# Nanobody variants against a TNase-like protein

The target is a TNase-like domain-containing protein from Actinomycetota.

Target sequence: MSRPYRRNSHKTVQRLFLLVLVVGGASFSGWWLGEQSSTSTQKWRVTAVIDGDTIEVVRRSQHDIVRLLGVDTPETHHPTKPVGCFGPEASAFSTHYLLGQSVDLEDDVEHRDIYGRRLAYVFLGGRLFNDVLLRHGLARLLVIAPNRAHGRDFLDSELLARHQKRGLWAKCGDE

Starting nanobody, numbered sequentially: EVQLVESGGGLVQAGGSLRLSCVASGIGANLDYMAWYRQPPGNERDWVATIGLSGTNYADSVKGRFTVSRDNAKNTLYLQMNSLEPEDTATYYCWDLRTRIWGQGTLVTVSS

Structure prediction before any mutation:
Amino acid sequence: MSRPYRRNSHKTVQRLFLLVLVVGGASFSGWWLGEQSSTSTQKWRVTAVIDGDTIEVVRRSQHDIVRLLGVDTPETHHPTKPVGCFGPEASAFSTHYLLGQSVDLEDDVEHRDIYGRRLAYVFLGGRLFNDVLLRHGLARLLVIAPNRAHGRDFLDSELLARHQKRGLWAKCGDE
Amino acid sequence: EVQLVESGGGLVQAGGSLRLSCVASGIGANLDYMAWYRQPPGNERDWVATIGLSGTNYADSVKGRFTVSRDNAKNTLYLQMNSLEPEDTATYYCWDLRTRIWGQGTLVTVSS
């Protein structure tokens, strides 16, 4: 069961937003029009998917490695442990939808883990991708204090995926 | 097995420079996503720098003084440390972001 993603509509939202700009006030409207065309400058481009829950991003001259909050995809690169069941599928899914795309990052309380990775919620076209992984059975819930902003919603999404036998919940043994 | 071995640590006076090396070995070893960390005496391990395929990033405390680089032909990650300060005294570790393997560390002591 795929859900549609709204990838390209964000850039056209600029024009719709301008149409809502009904104006008694002239001066406020002027700067708004100029600024609104640049929403892509706030977004991060995904330049690599390292595994299902870890991506490389750039914005202008800034670079970061993002660890997706609230989720844990099966391991694919550990040198001494076997590739986790459904790990390659989760990595392929994230690659298919995120690679080359522009995303928004939302921080929680703790902005970096002890490894220096940026901890974030990733939005693709307004869709919370961390949640998409859970709903498709591509990740397990992993909520670590103090970063709990979406914990309830993520729990519900994982429980639904379990109940519906989605992804890893159908293909992997007792977990 | 992937292994990481750091070297190049030692005693240096404030204002001095050192270059640390981290040699990666074993089947599947590569340097695509690597990082440097340091652990000051009696403190927790702190992130220093990350190097990926699309760029580098540095902790604010070292930006402009430290440079991470790699030589894929030698399977070696480098940390060039310039303008060293006593606060840079720590055991320095390299870390493979994908495999989550740590090196054994190399001690850097910066004397005043």

Every structure and outcome described here is computed rather than measured.

## T50R/G52L

What happens when two small CDR2 residues grow? The binder's Thr50 grazes target Ile65, and its Gly52 brushes target Glu56 and His63.

The variant scores below the starting design, which remains the reference, the best design so far. No reliable pose emerges, possibly because one or both larger side chains crowd the surface.

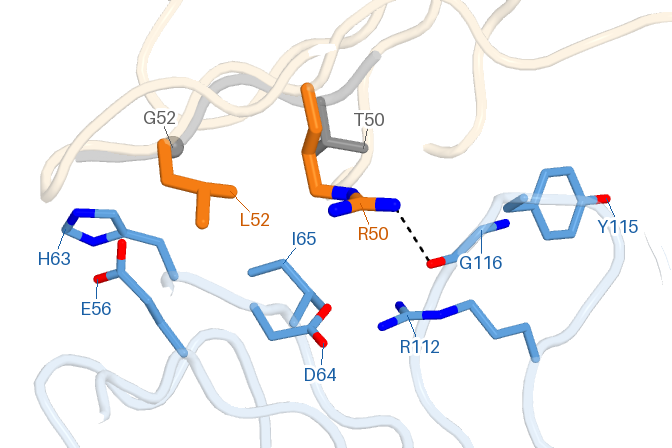
T50R/G52L near target Glu56, His63 and Ile65, with old side chains gray, new ones orange and target residues blue. Here and below, any dashes link polar atoms that lie close in one sampled model; only those that persist from model to model count as bonds in the text.

## G52D/T99I

How does the binder fare with aspartate replacing Gly52, near target Glu56, and isoleucine replacing Thr99, which rests on target Pro79?

The pair is predicted to be harmful, and the pose is uncertain. Aspartate may repel Glu56, although neither swap is isolated.

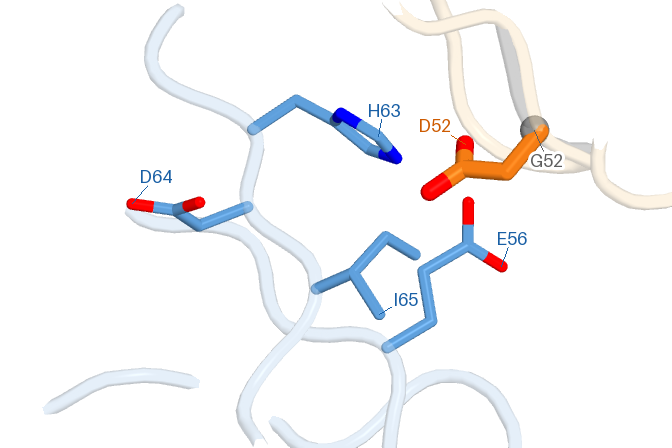
G52D laid onto the reference pose, near target Glu56 and His63.

## T99K

Can lysine take the place of CDR3's Thr99 against target Pro79?

The calculation disfavors it here. The binder has no dependable placement, so contacts cannot explain why.

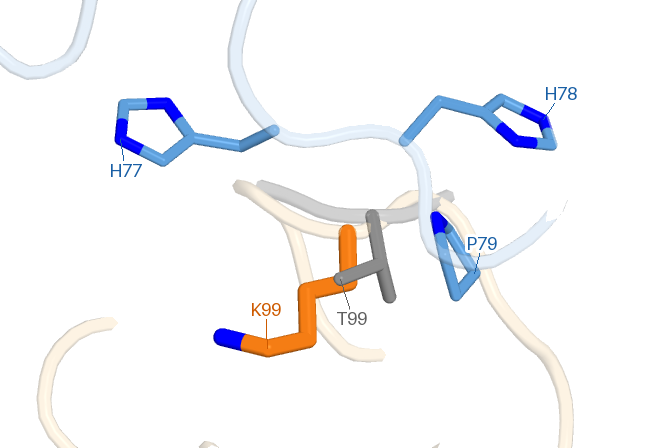
T99K beside target His77, His78 and Pro79.

## T56E

What does a negative charge do at binder Thr56, which only skims target His63?

It is predicted to be harmless, without a gain, and the reference stays. Glutamate skims the same histidine, suggesting that this position contributes little.

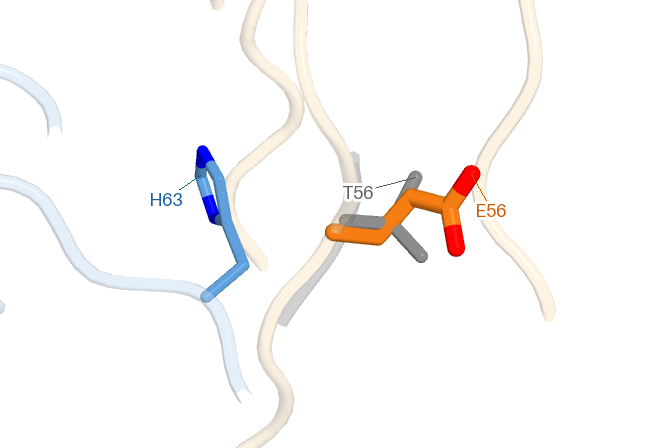
T56E beside target His63.

## S54Y/T56N/L97Y/R100E

What if CDR2 and CDR3 change together? Binder Ser54 hydrogen-bonds to target Thr47 and Glu56, and Thr56 grazes target His63. Binder Leu97 lies against target Ile50, Ile65 and Arg117, with binder Arg100 near that arginine.

The modelled interface deteriorates, leaving no trustworthy pose. Losing serine's small hydrogen-bonding side chain is one possible cause among several.

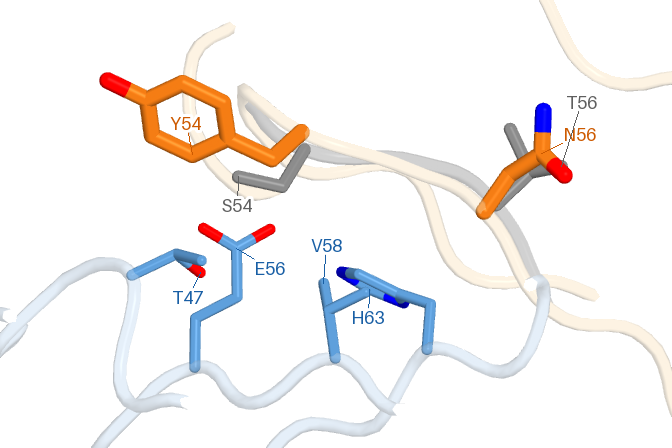
S54Y/T56N near target Thr47, Glu56 and His63.

## Y33R/S54Y

How does the Ser54 swap combine with arginine at CDR1's Tyr33? Both original residues hydrogen-bond to target Glu56, and Tyr33 also covers target Ile50 and Ile65.

This variant scores below the reference and cannot be placed with confidence. Disturbing two partners of Glu56 may outweigh any attraction arginine offers.

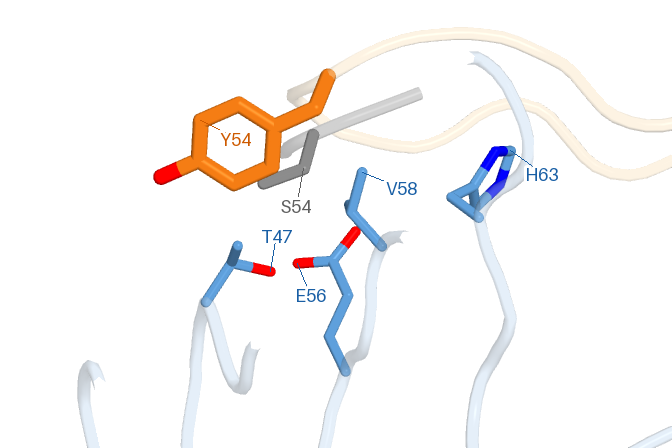
S54Y near target Thr47, Glu56 and Val58.

## R100H

What follows when histidine replaces binder Arg100, whose positive charge sits close to target Arg117?

The swap is predicted to be advantageous, and this variant becomes the reference. His100 makes only glancing contact with target Glu75. Because histidine is mostly neutral, the gain probably comes from relieving repulsion.

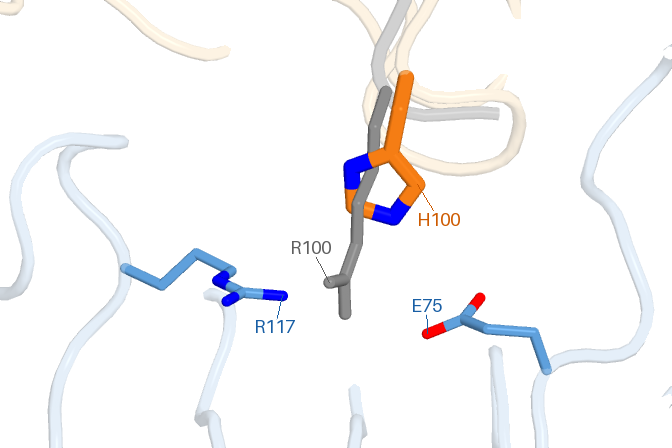
R100H with target Glu75 and Arg117.

## Y33F/I101L

Do two conservative swaps matter? Binder Tyr33 contacts target Ile50 and Ile65 and hydrogen-bonds to Glu56, while binder Ile101 leans on target Pro79.

The modelled interface improves, and both swaps carry forward. Phe33 gives up the hydrogen bond and sits against target Ala48, Ile50 and Glu56, while Leu101 stays on Pro79. Some contacts disappear elsewhere, including binder Leu97 against target Ile50. The plain ring may suit the nonpolar Ala48 and Ile50 in this pose, but this variant cannot apportion credit.

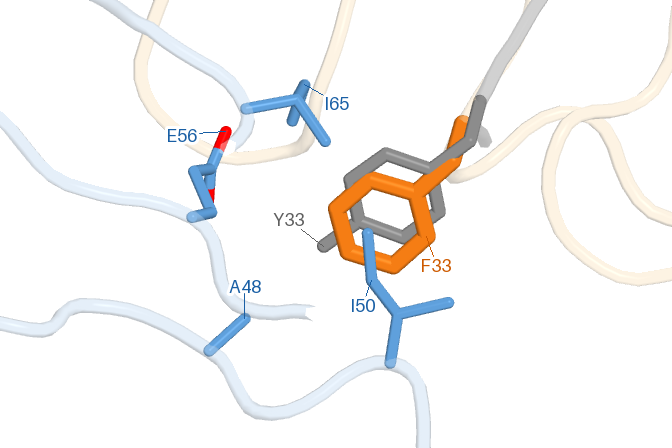
Y33F among target Ala48, Ile50, Glu56 and Ile65.

## S54Q/G55A

What if two CDR2 neighbors are enlarged? Binder Ser54 bonds to target Thr47 and Glu56, and Gly55 lightly meets target Glu56 and His63.

The variant scores far below the reference, with no settled pose. Glutamine may be too long to reproduce serine's bonds, though alanine's share is unknown.

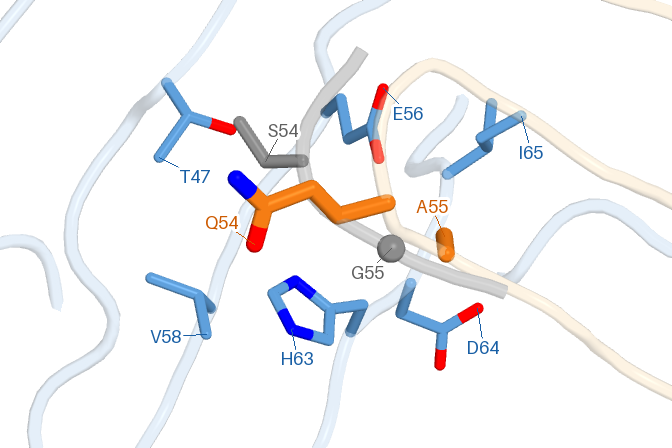
S54Q/G55A near target Thr47, Glu56 and His63.

## F33Y

What does restoring the hydroxyl do to binder Phe33, now against target Ala48, Ile50 and Glu56?

The reversal is disfavored by the calculation, so Phe33 stays. Tyrosine regains target Ile65 and the Glu56 hydrogen bond but leaves Ala48, and the contacts lost elsewhere return. Phenylalanine itself is therefore preferred in this setting, perhaps because the bond does not repay the cost of stripping water from the hydroxyl.

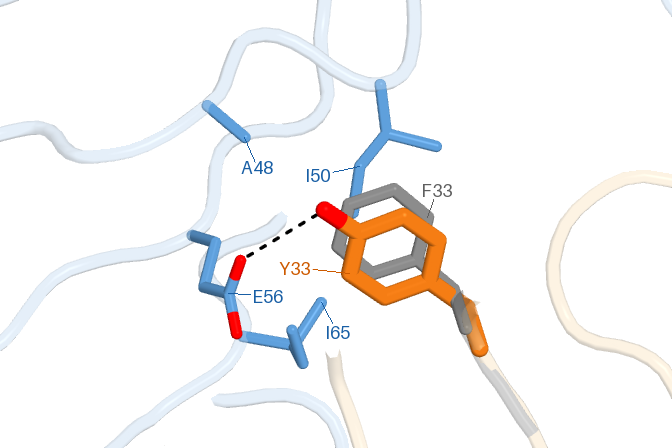
F33Y among target Ala48, Ile50, Glu56 and Ile65.

## F33Y/G55A/N57V/T99K

How does the same Phe33 reversal behave alongside other swaps? In the reference, binder Gly55 brushes target Glu56 and His63, Asn57 bonds to the backbone of target His63, and Thr99 rests on target His77.

The calculation favors the combination, which becomes the reference. The pose shifts, and Tyr33 now bonds to target Arg117. Ala55 presses on target Glu56 and bonds to it through its own backbone, Val57 meets target Asp64 and Ile65, and Lys99 lies on target Pro79. Binder Trp47 and Thr50 gain bonds to the backbone of target Tyr115, while binder Tyr37 moves its bond to that of Ile114.

F33Y and T99K each scored below an earlier reference when made alone, so their effect seems to depend on context. The added nonpolar bulk in CDR2 may reseat the binder, but no single swap can be credited.

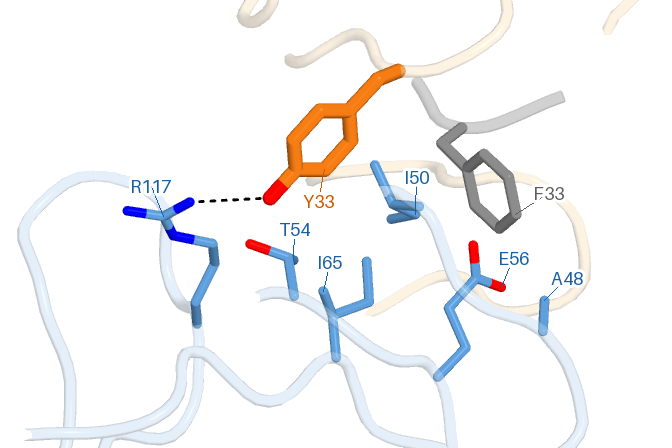
F33Y with target Ile50, Ile65 and Arg117.

## S54G/A55G/K99R/H100R

What comes of two glycines in CDR2 and two arginines in CDR3? Binder Ser54 and Ala55 hold target Glu56, Lys99 contacts target Pro79, and His100 grazes target His78.

The set is predicted to be severely damaging. The binder adopts a different pose, with the glycines just reaching target Leu99, Arg99 lacking a steady partner, and Arg100 bonding to the backbone of target Gly116. A more flexible CDR2 plausibly loses its grip on Glu56.

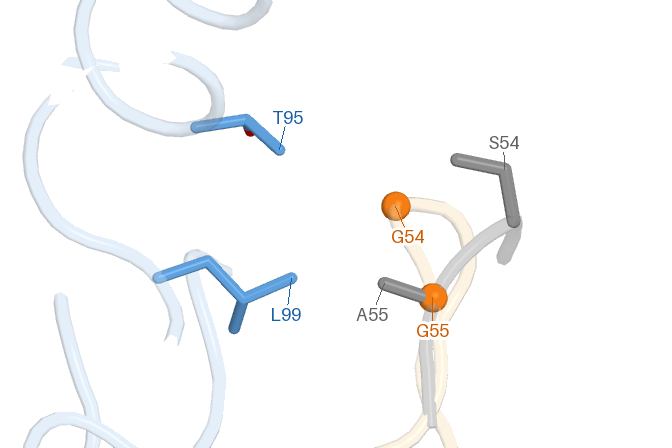
S54G/A55G near target Thr95 and Leu99, with the old binder laid onto the new pose.

## K99G

Does binder Lys99 need its side chain, which lies along target Pro79?

Removing it is predicted to be harmful. Gly99 scarcely reaches target His78 and Pro79, and binder Val57 loses target Ile65. In this pose, lysine's hydrocarbon stem probably supplies useful packing against the proline ring.

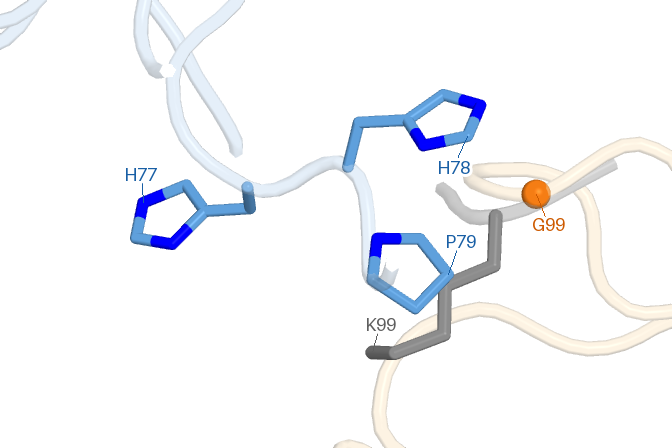
K99G beside target His77, His78 and Pro79.

## Y33L/G52N/L53Y/R98D

What if the binder residues around target Ile50 change together? Tyr33 and Leu53 cover it, Gly52 skims it, and Arg98 bonds to its backbone and to target His77.

The modelled interface deteriorates sharply, and no credible pose remains. Crowding in CDR2, loss of the ring at 33 and aspartate's short reach could each contribute.

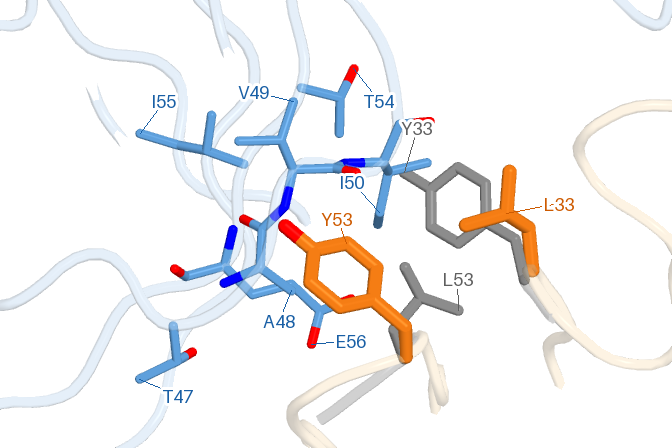
Y33L/L53Y laid onto the reference pose, near target Ala48, Ile50 and Glu56.

## N30S/K99R

What is the effect of changing binder Asn30, which has no lasting target contact, together with Lys99 on target Pro79?

The variant scores about level with the reference and is not adopted. Ser30 also lacks a steady partner, while Arg99 keeps the Pro79 contact, probably through its similarly long stem. Binder Val57 loses target Ile65 at no evident cost.

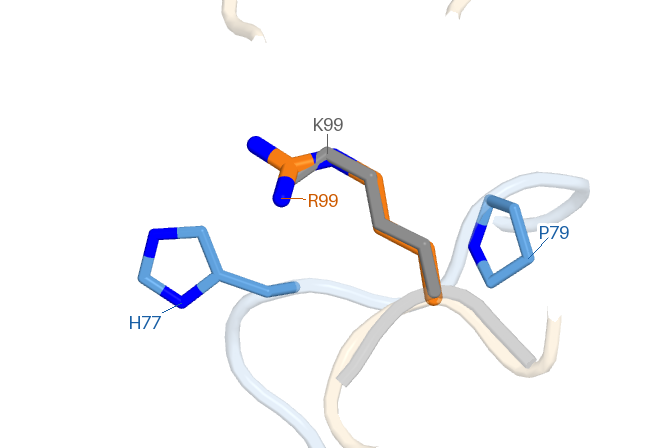
K99R beside target His77 and Pro79.

## S54N/K99R

Can the same Lys99 swap be paired with asparagine at binder Ser54, the partner of target Thr47 and Glu56?

The pair is predicted to be tolerated, leaving the reference unchanged. Asn54 bonds to the backbone of Thr47 and keeps its own backbone bond to Glu56, which may be enough. Arg99 again rests on target Pro79, and binder Val57 again loses target Ile65.

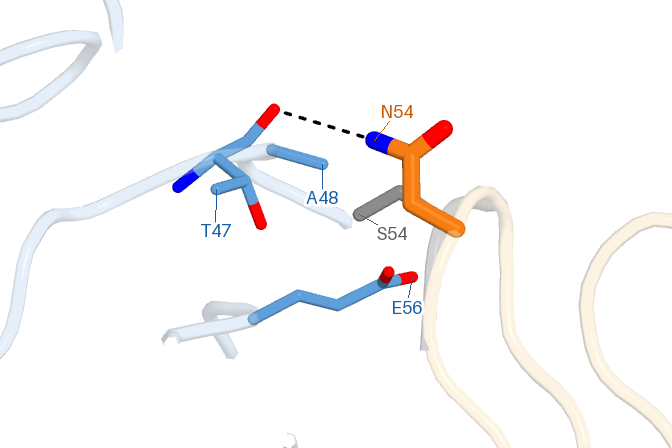
S54N near target Thr47, Ala48 and Glu56.

## G55A/N57V/T99K/R100H/I101L

Which design comes out on top? The one carrying these five swaps scores far above the start and has a confidently predicted interface.

Final sequence: EVQLVESGGGLVQAGGSLRLSCVASGIGANLDYMAWYRQPPGNERDWVATIGLSATVYADSVKGRFTVSRDNAKNTLYLQMNSLEPEDTATYYCWDLRKHLWGQGTLVTVSS

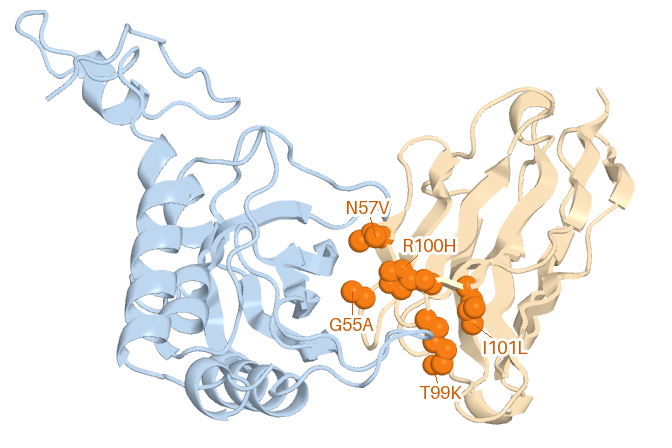
The final complex, with the target pale blue, the binder pale orange and side chains that differ from the start as orange spheres.

What does this target want from a binder? The predictions favor a CDR2 whose backbone at 53 to 55 hydrogen-bonds to target Glu56, with compact, polar serine or asparagine at 54 and alanine at 55. Binder Tyr33, Leu53 and Val57 cover the nonpolar patch of target Ala48, Ile50 and Ile65, although the preferred aromatic at 33 may vary with the pose. Binder Tyr37, Trp47, Thr50, Trp95 and Leu97 hold the loop around target Tyr115, and Arg98 engages target His77. In the final pose, the calculations favor a long side chain at 99 against target Pro79.

They disfavor arginine at 100 near target Arg117 and glycine at 99. Variants that enlarge Gly52, or put tyrosine, glutamine or glycine at 54, also score below their references, though always in the company of other swaps.